# Minibinder design against a Thermodesulfobacteriota PIN-family toxin

The target is the PIN-family toxin component of a toxin-antitoxin system from Thermodesulfobacteriota.

Target sequence: MGKKELKVVLDTNVLVSALLFKGELSKLLSLLKQRKCILLFSEETLNEIIRVLHYPKFALTEKEIDYLLQSEILSYAKIVETVLKFNKEVCRDREEQKFLELAVSARADYIISGDKDLLDLKKINKIRILSPNEFLLLLNKTKCCRK

Starting binder: PPLFSPEARRNLRGFVRDHRAAGETGRLPPPLRAAFYFKSFEMNVEEALEDGALSPEGLAAFREIRRLYREFQRTGDARLAVRMARIALQ

All structures here were modeled, and every effect on binding is a prediction, not a measurement.

## Candidate 1: Leu32→Trp/Glu47→Lys

On binder helix 2, Leu32 touched target Ile50, Leu69 and Gln70, while Glu47 formed a salt bridge with target Lys78. Computed binding went down sharply from the parent, meaning the best design so far, which stayed in place unless outperformed. Trp32 gained target Leu46 and Asp66 but lost Gln70, and Lys47 made no lasting contact. The ring's bulk and the broken bridge may both have hurt.

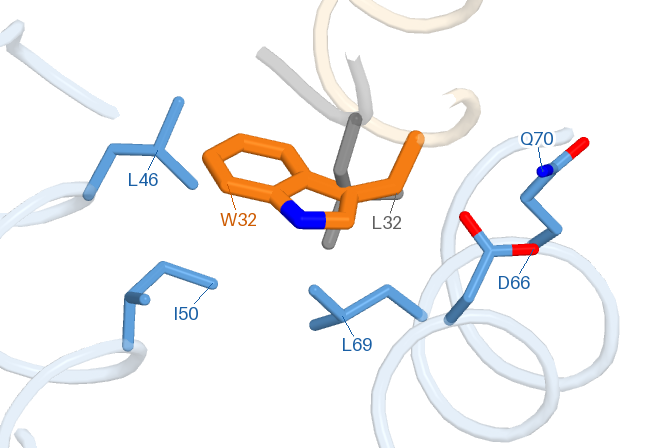
Leu32→Trp near target Leu46, Ile50, Asp66, Leu69 and Gln70, with the old side chain gray, the new one orange and target residues blue. These views use one predicted model apiece and draw its polar contacts as dashes; the text follows the consensus of the predictions, so the two can differ.

## Candidate 2: Pro29→Asp/Asn44→Val

Pro29 had no regular contact, and Asn44 only grazed target Lys78. The candidate was predicted to bind much worse and could not be docked reliably. The parent's contacts did not explain this.

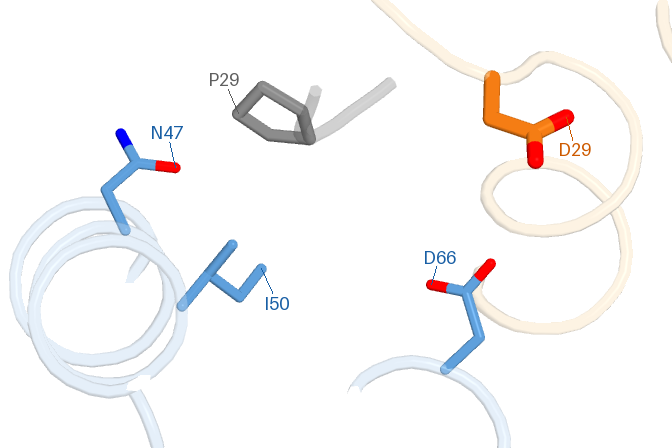
Pro29→Asp overlaid on the parent's pose, near target Asn47, Ile50 and Asp66.

## Candidate 3: Phe36→Val/Asn44→Gln

Phe36, midway along helix 2, sat against target Leu46, Leu69, Ile73, Leu74, Ala77 and Ile79, while Asn44 was peripheral. This pair underperformed badly in silico, leaving its placement uncertain. Valine was probably too short to fill that hydrophobic patch.

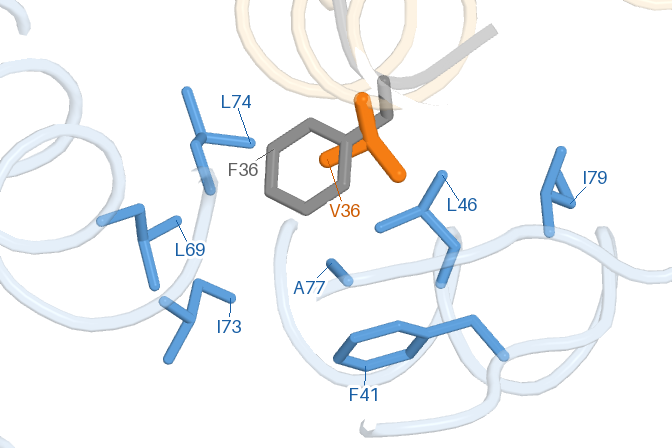
Phe36→Val among target Leu46, Leu69, Ile73, Leu74 and Ile79.

## Candidate 4: Phe36→Asp/Lys39→Glu

Phe36 covered the hydrophobic patch, and Lys39 lay against target Leu74 and Ser75, hydrogen-bonding to the latter's backbone. Computed binding went far down, and no dependable complex emerged. Burying a carboxylate among nonpolar side chains is costly, which made Asp36 the likelier cause.

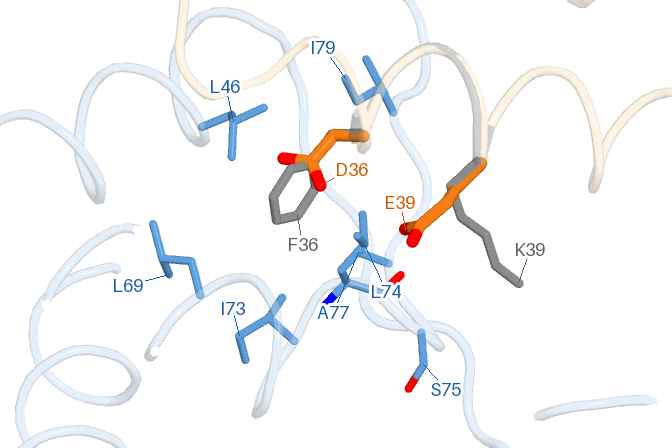
Phe36→Asp/Lys39→Glu overlaid on the parent's pose, near target Leu46, Leu74, Ser75 and Ile79.

## Candidate 5: Arg17→Met/Phe36→Leu

Arg17, on helix 1, formed a salt bridge with target Glu43, and Phe36 filled the patch. The result was predicted to bind much worse. Met17 lost the bridge, while Leu36 stayed on the patch but no longer reached target Leu69 or Ile73. Hydrophobicity alone may not have replaced the ring's reach.

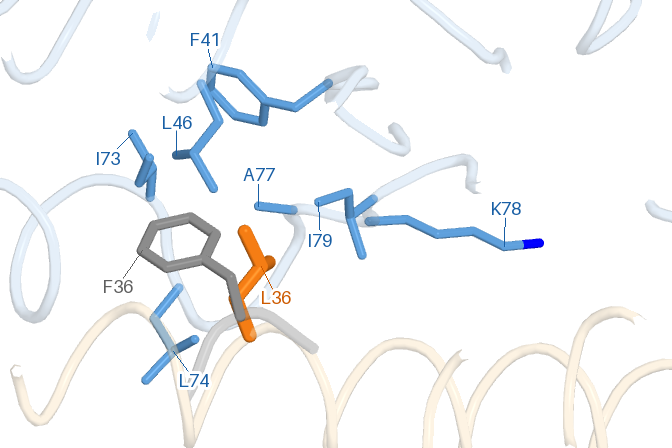
Phe36→Leu among target Leu46, Leu74, Ala77 and Ile79.

## Candidate 6: Pro30→Tyr/Pro31→Arg

Neither proline, both early in helix 2, consistently touched the target. Computed binding went up by a large margin, and this became the parent. Arg31 formed a salt bridge with target Asp66, while Tyr30 stayed unengaged. Binder Leu28 gained target Ile65 and Asp66, although binder Arg33 lost its bridge to target Glu43. A positive charge likely suited this acidic edge, but removing the prolines may also have resettled the helix.

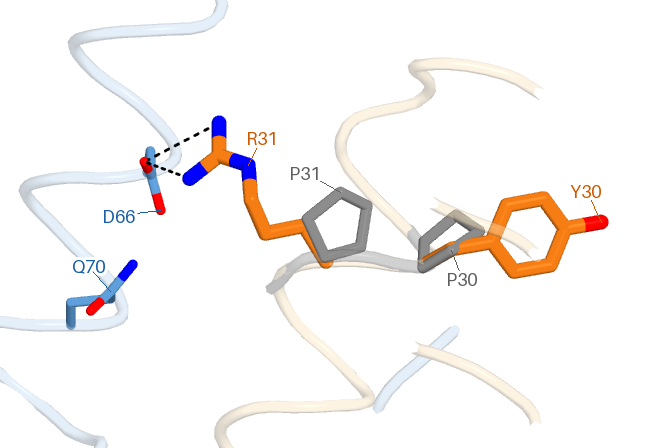
Pro30→Tyr/Pro31→Arg near target Asp66 and Gln70.

## Candidate 7: Asp18→Asn/Leu32→Phe

Asp18 sat near the similarly charged target Glu43, and Leu32 now touched target Ile50, Asp66 and Leu69. The candidate underperformed heavily in silico. Asn18 removed the charge conflict, but Phe32 shifted toward target Ile73 and Leu74, and binder Phe36 lost target Leu69. The added ring may have crowded its neighbor.

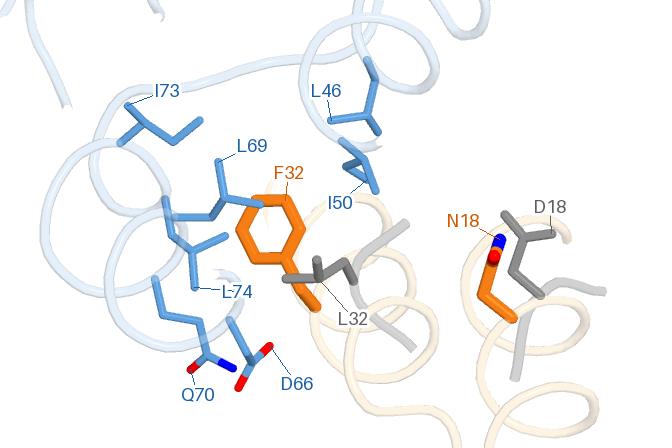
Asp18→Asn/Leu32→Phe, with target Ile50, Leu69, Ile73 and Leu74.

## Candidate 8: Arg17→Ser/Phe36→Trp

Arg17 paired with target Glu43, and Phe36 occupied the patch, now also reaching target Phe41. This variant was predicted to bind far worse, with no trustworthy docking. Serine could not form the salt bridge, and tryptophan may have overfilled the site.

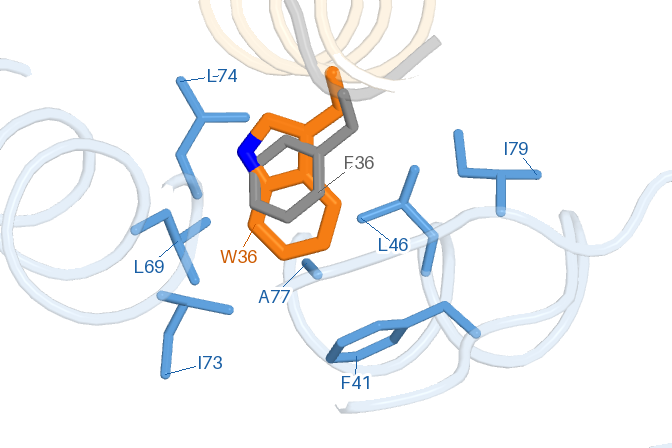
Phe36→Trp among target Phe41, Leu46, Leu69, Ile73 and Ile79.

## Candidate 9: Arg17→Pro/Arg33→Leu

Both arginines contacted target Glu43, and Arg33 also touched target Leu46 and hydrogen-bonded to target Asn47. Computed binding went down steeply. Pro17 made no lasting contact, and Leu33 kept only Leu46. Stripping positive charge from around Glu43 was a plausible cause, as was a proline disturbing helix 1.

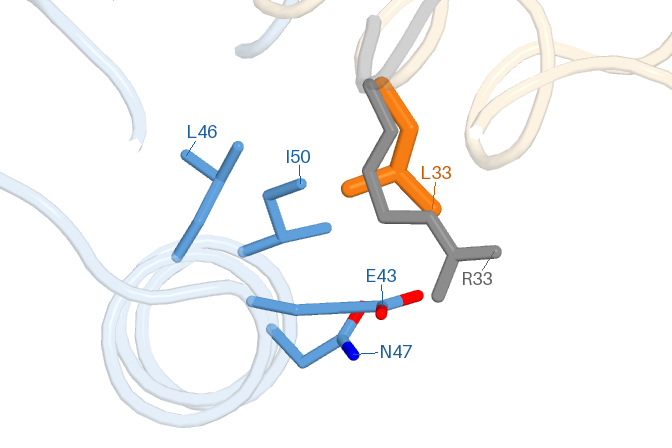
Arg33→Leu near target Glu43, Leu46, Asn47 and Ile50.

## Candidate 10: Tyr37→Val/Gly52→Trp

Tyr37 hydrogen-bonded to target Glu43 and rested on target Ile79, while Gly52 lay in a loop off the interface. The pair greatly underperformed in silico, and its binding mode was unresolved. Valine lacked tyrosine's reach and hydroxyl, and losing glycine may have strained the loop.

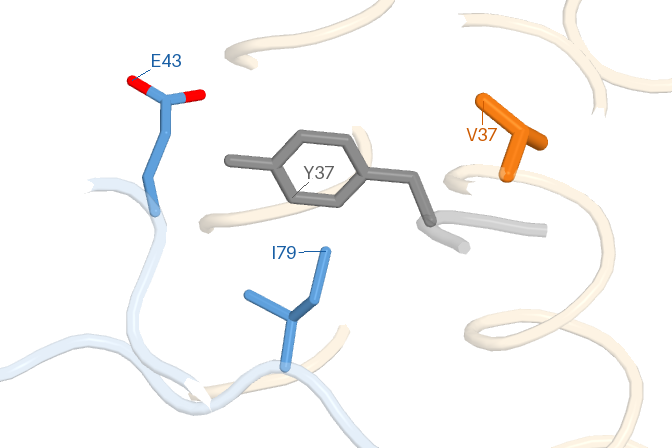
Tyr37→Val overlaid on the parent's pose, near target Glu43 and Ile79.

## Candidate 11: Ser40→Tyr/Gly52→Ala

Ser40 nestled against target Lys78 and Ile79, hydrogen-bonding to the Ile79 backbone, whereas Gly52 made no contact. Computed binding went down a long way, with no reliable placement. There was probably little room for a ring so close to the target's strand, though the loop replacement could have contributed.

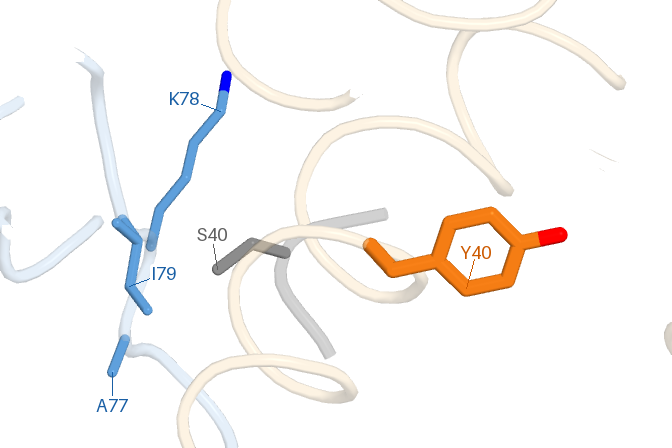
Ser40→Tyr overlaid on the parent's pose, near target Ala77, Lys78 and Ile79.

## Candidate 12: Glu50→Asp/Leu80→Pro

Neither Glu50 on binder helix 2 nor Leu80 on helix 4 engaged the target. The candidate was predicted to bind better and became the parent. The new residues stayed unengaged, but binder Arg33 regained its salt bridge to target Glu43, and binder Tyr37 settled against that glutamate. Any benefit was presumably indirect.

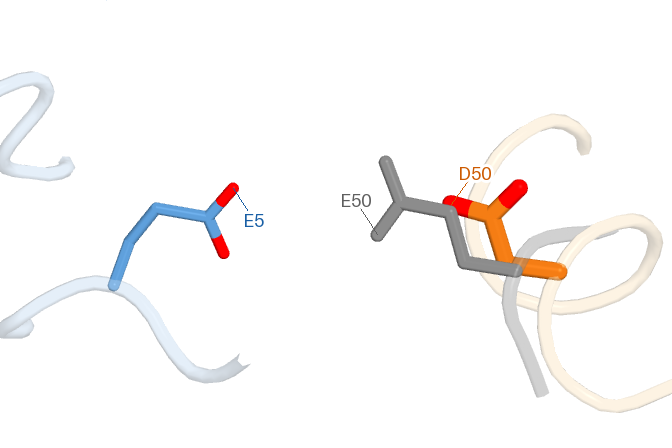
Glu50→Asp with target Glu5.

## Candidate 13: Pro1→Glu/Ile87→Arg

These residues lay near the binder's ends, off the interface. Computed binding was essentially unchanged, so the parent was kept. Neither new side chain reached the target, which probably explained the tolerance.

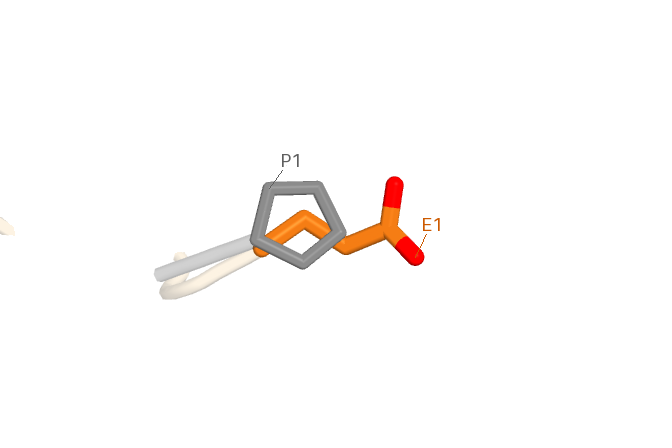
Pro1→Glu, with no target residue close enough to draw.

## Candidate 14: Arg17→Lys/Leu32→Tyr

Arg17 bridged to target Glu43, and Leu32 touched target Ile50, Asp66 and Leu69. In silico, the combination underperformed by a wide margin. Lys17 kept the charge but lost the bridge. Tyr32 gained hydrogen bonds to target Glu62 and touched target Ile65, while binder Leu28 lost target Ile65 and Asp66. Once again, an aromatic at 32 seemed to gain contacts at a neighbor's expense.

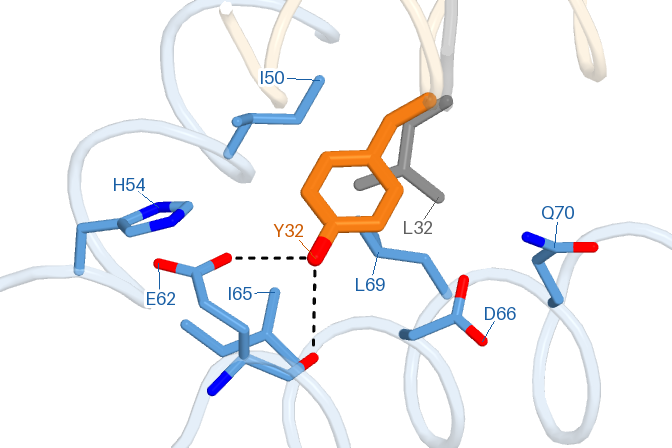
Leu32→Tyr near target Ile50, Glu62, Ile65, Asp66 and Leu69.

## Candidate 15: Leu28→Arg/Tyr37→Phe

Leu28 lay against target Glu62, Ile65 and Asp66, and Tyr37 hydrogen-bonded to target Glu43. This candidate was predicted to bind much worse. Arg28 bridged to Asp66 but left Ile65, and binder Arg31 lost its own Asp66 bridge. Phe37 kept its packing without the hydrogen bond. The new charge apparently only displaced an existing pairing.

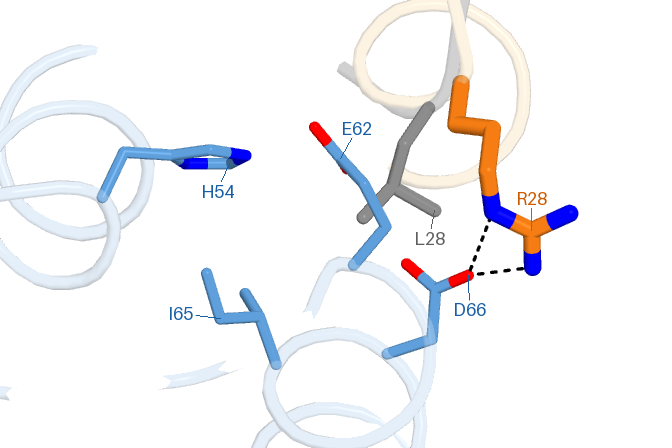
Leu28→Arg near target His54, Glu62, Ile65 and Asp66.

## Candidate 16: Glu7→Pro/Asp18→Arg

On helix 1, Glu7 brushed target Lys78, Ile79 and Val80, while Asp18 sat near target Glu43. Computed binding went down substantially. Arg18 paired with Glu43, but binder Arg10, Arg17 and Arg31 all lost their salt bridges. Arg18 may have competed with Arg17, and Pro7, now out of contact, may have distorted the helix.

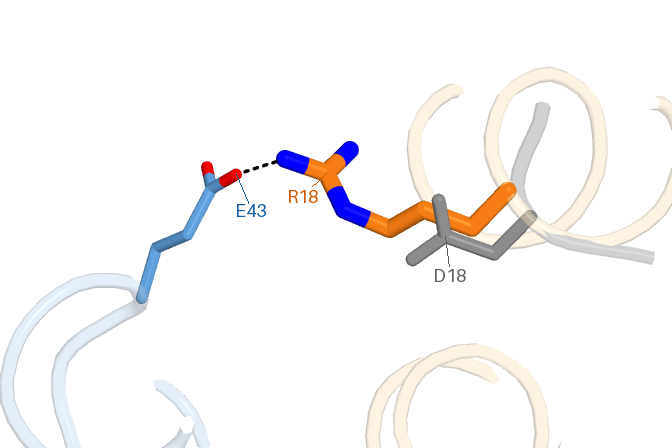
Asp18→Arg beside target Glu43.

## Candidate 17: Arg31→Pro/Lys39→Gln

Arg31 bridged to target Asp66, and Lys39 touched target Leu74 and Ser75. The variant strongly underperformed in silico. Gln39 kept those contacts and added a hydrogen bond to the Ser75 backbone, whereas Pro31 lost the bridge. This fitted a role for Arg31 in candidate 6, without isolating it.

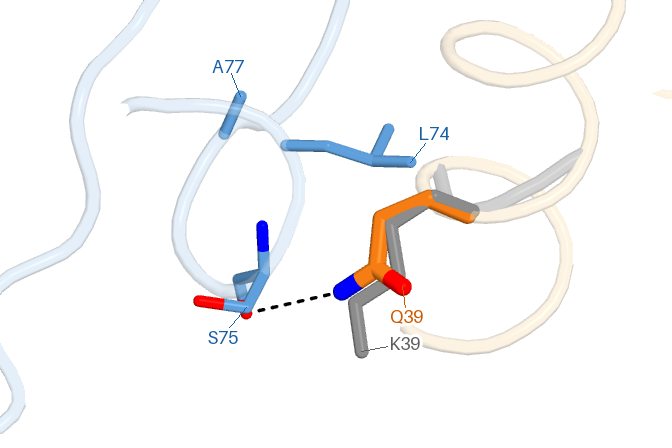
Lys39→Gln near target Leu74, Ser75 and Ala77.

## Candidate 18: Asn11→Tyr/Ser40→Lys

Asn11 and Ser40 both hydrogen-bonded to the backbone of target Ile79. The candidate was predicted to bind far worse, and the binder shifted position. Tyr11 merely touched Ile79, while Lys40 bonded to the backbones of target Leu74 and Ala77. The larger side chains likely could not preserve the close fit along the strand.

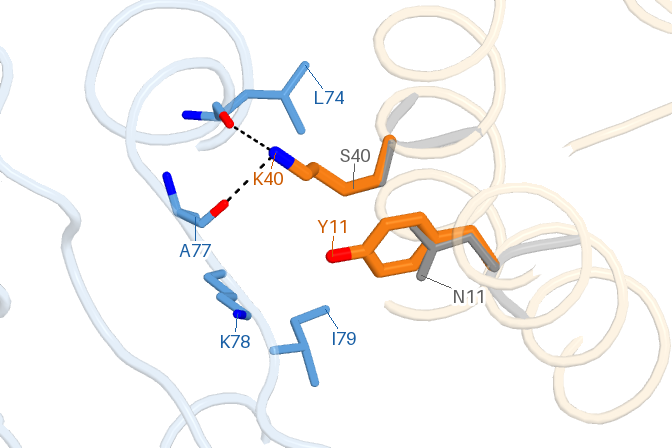
Asn11→Tyr/Ser40→Lys near target Leu74, Ala77, Lys78 and Ile79, with the parent overlaid on the new pose.

## Candidate 19: Leu28→Ala/Glu47→Met

Leu28 covered target Glu62, Ile65 and Asp66, and Glu47 paired with target Lys78. Computed binding went down greatly. Ala28 only skimmed Glu62, and Met47 hardly reached Lys78. Weakening both ends of helix 2 probably loosened its middle, where binder Leu32 lost target Leu69 and binder Phe36 lost target Ile79.

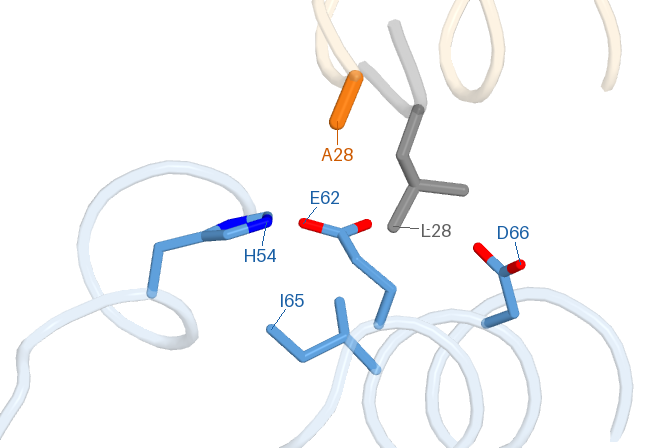
Leu28→Ala near target His54, Glu62, Ile65 and Asp66.

## What the predictions favor

Candidate 12 was the best overall, carrying Pro30→Tyr/Pro31→Arg/Glu50→Asp/Leu80→Pro. It had a confidently modeled interface and was predicted to bind far better than the start.

Final binder: PPLFSPEARRNLRGFVRDHRAAGETGRLPYRLRAAFYFKSFEMNVEEALDDGALSPEGLAAFREIRRLYREFQRTGDARPAVRMARIALQ

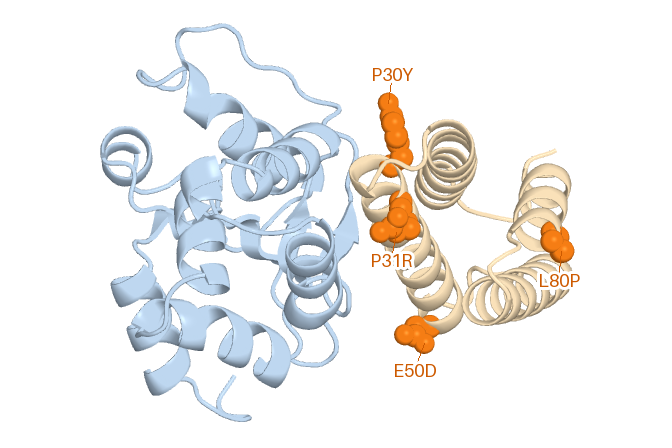
The final complex, with the target pale blue, the binder pale orange and side chains that differ from the start as orange spheres.

Replacements always came in pairs, so individual preferences remain inferences. The predictions favored a hydrophobic center on helix 2: Phe36 in the target patch formed by Leu46, Leu69, Ile73, Leu74, Ala77 and Ile79, with medium-sized aliphatic Leu32 and Leu28 extending toward target Ile50 and Ile65.

Around that center, they favored complementary charges: Arg17 and Arg33 for target Glu43, Arg31 for target Asp66, and Glu47 for target Lys78. Binder Arg10 also paired with target Glu81, though it was never varied. Tyr37 supplied a hydroxyl for target Glu43, while small, polar Asn11 and Ser40 suited the backbone of target Ile79.

The predictions argued against aromatics at 32, bulk at 40, and smaller, larger or charged substitutes for Phe36. They also disfavored losing Gly52, putting proline in helix 1, and adding arginines that compete for an already paired carboxylate.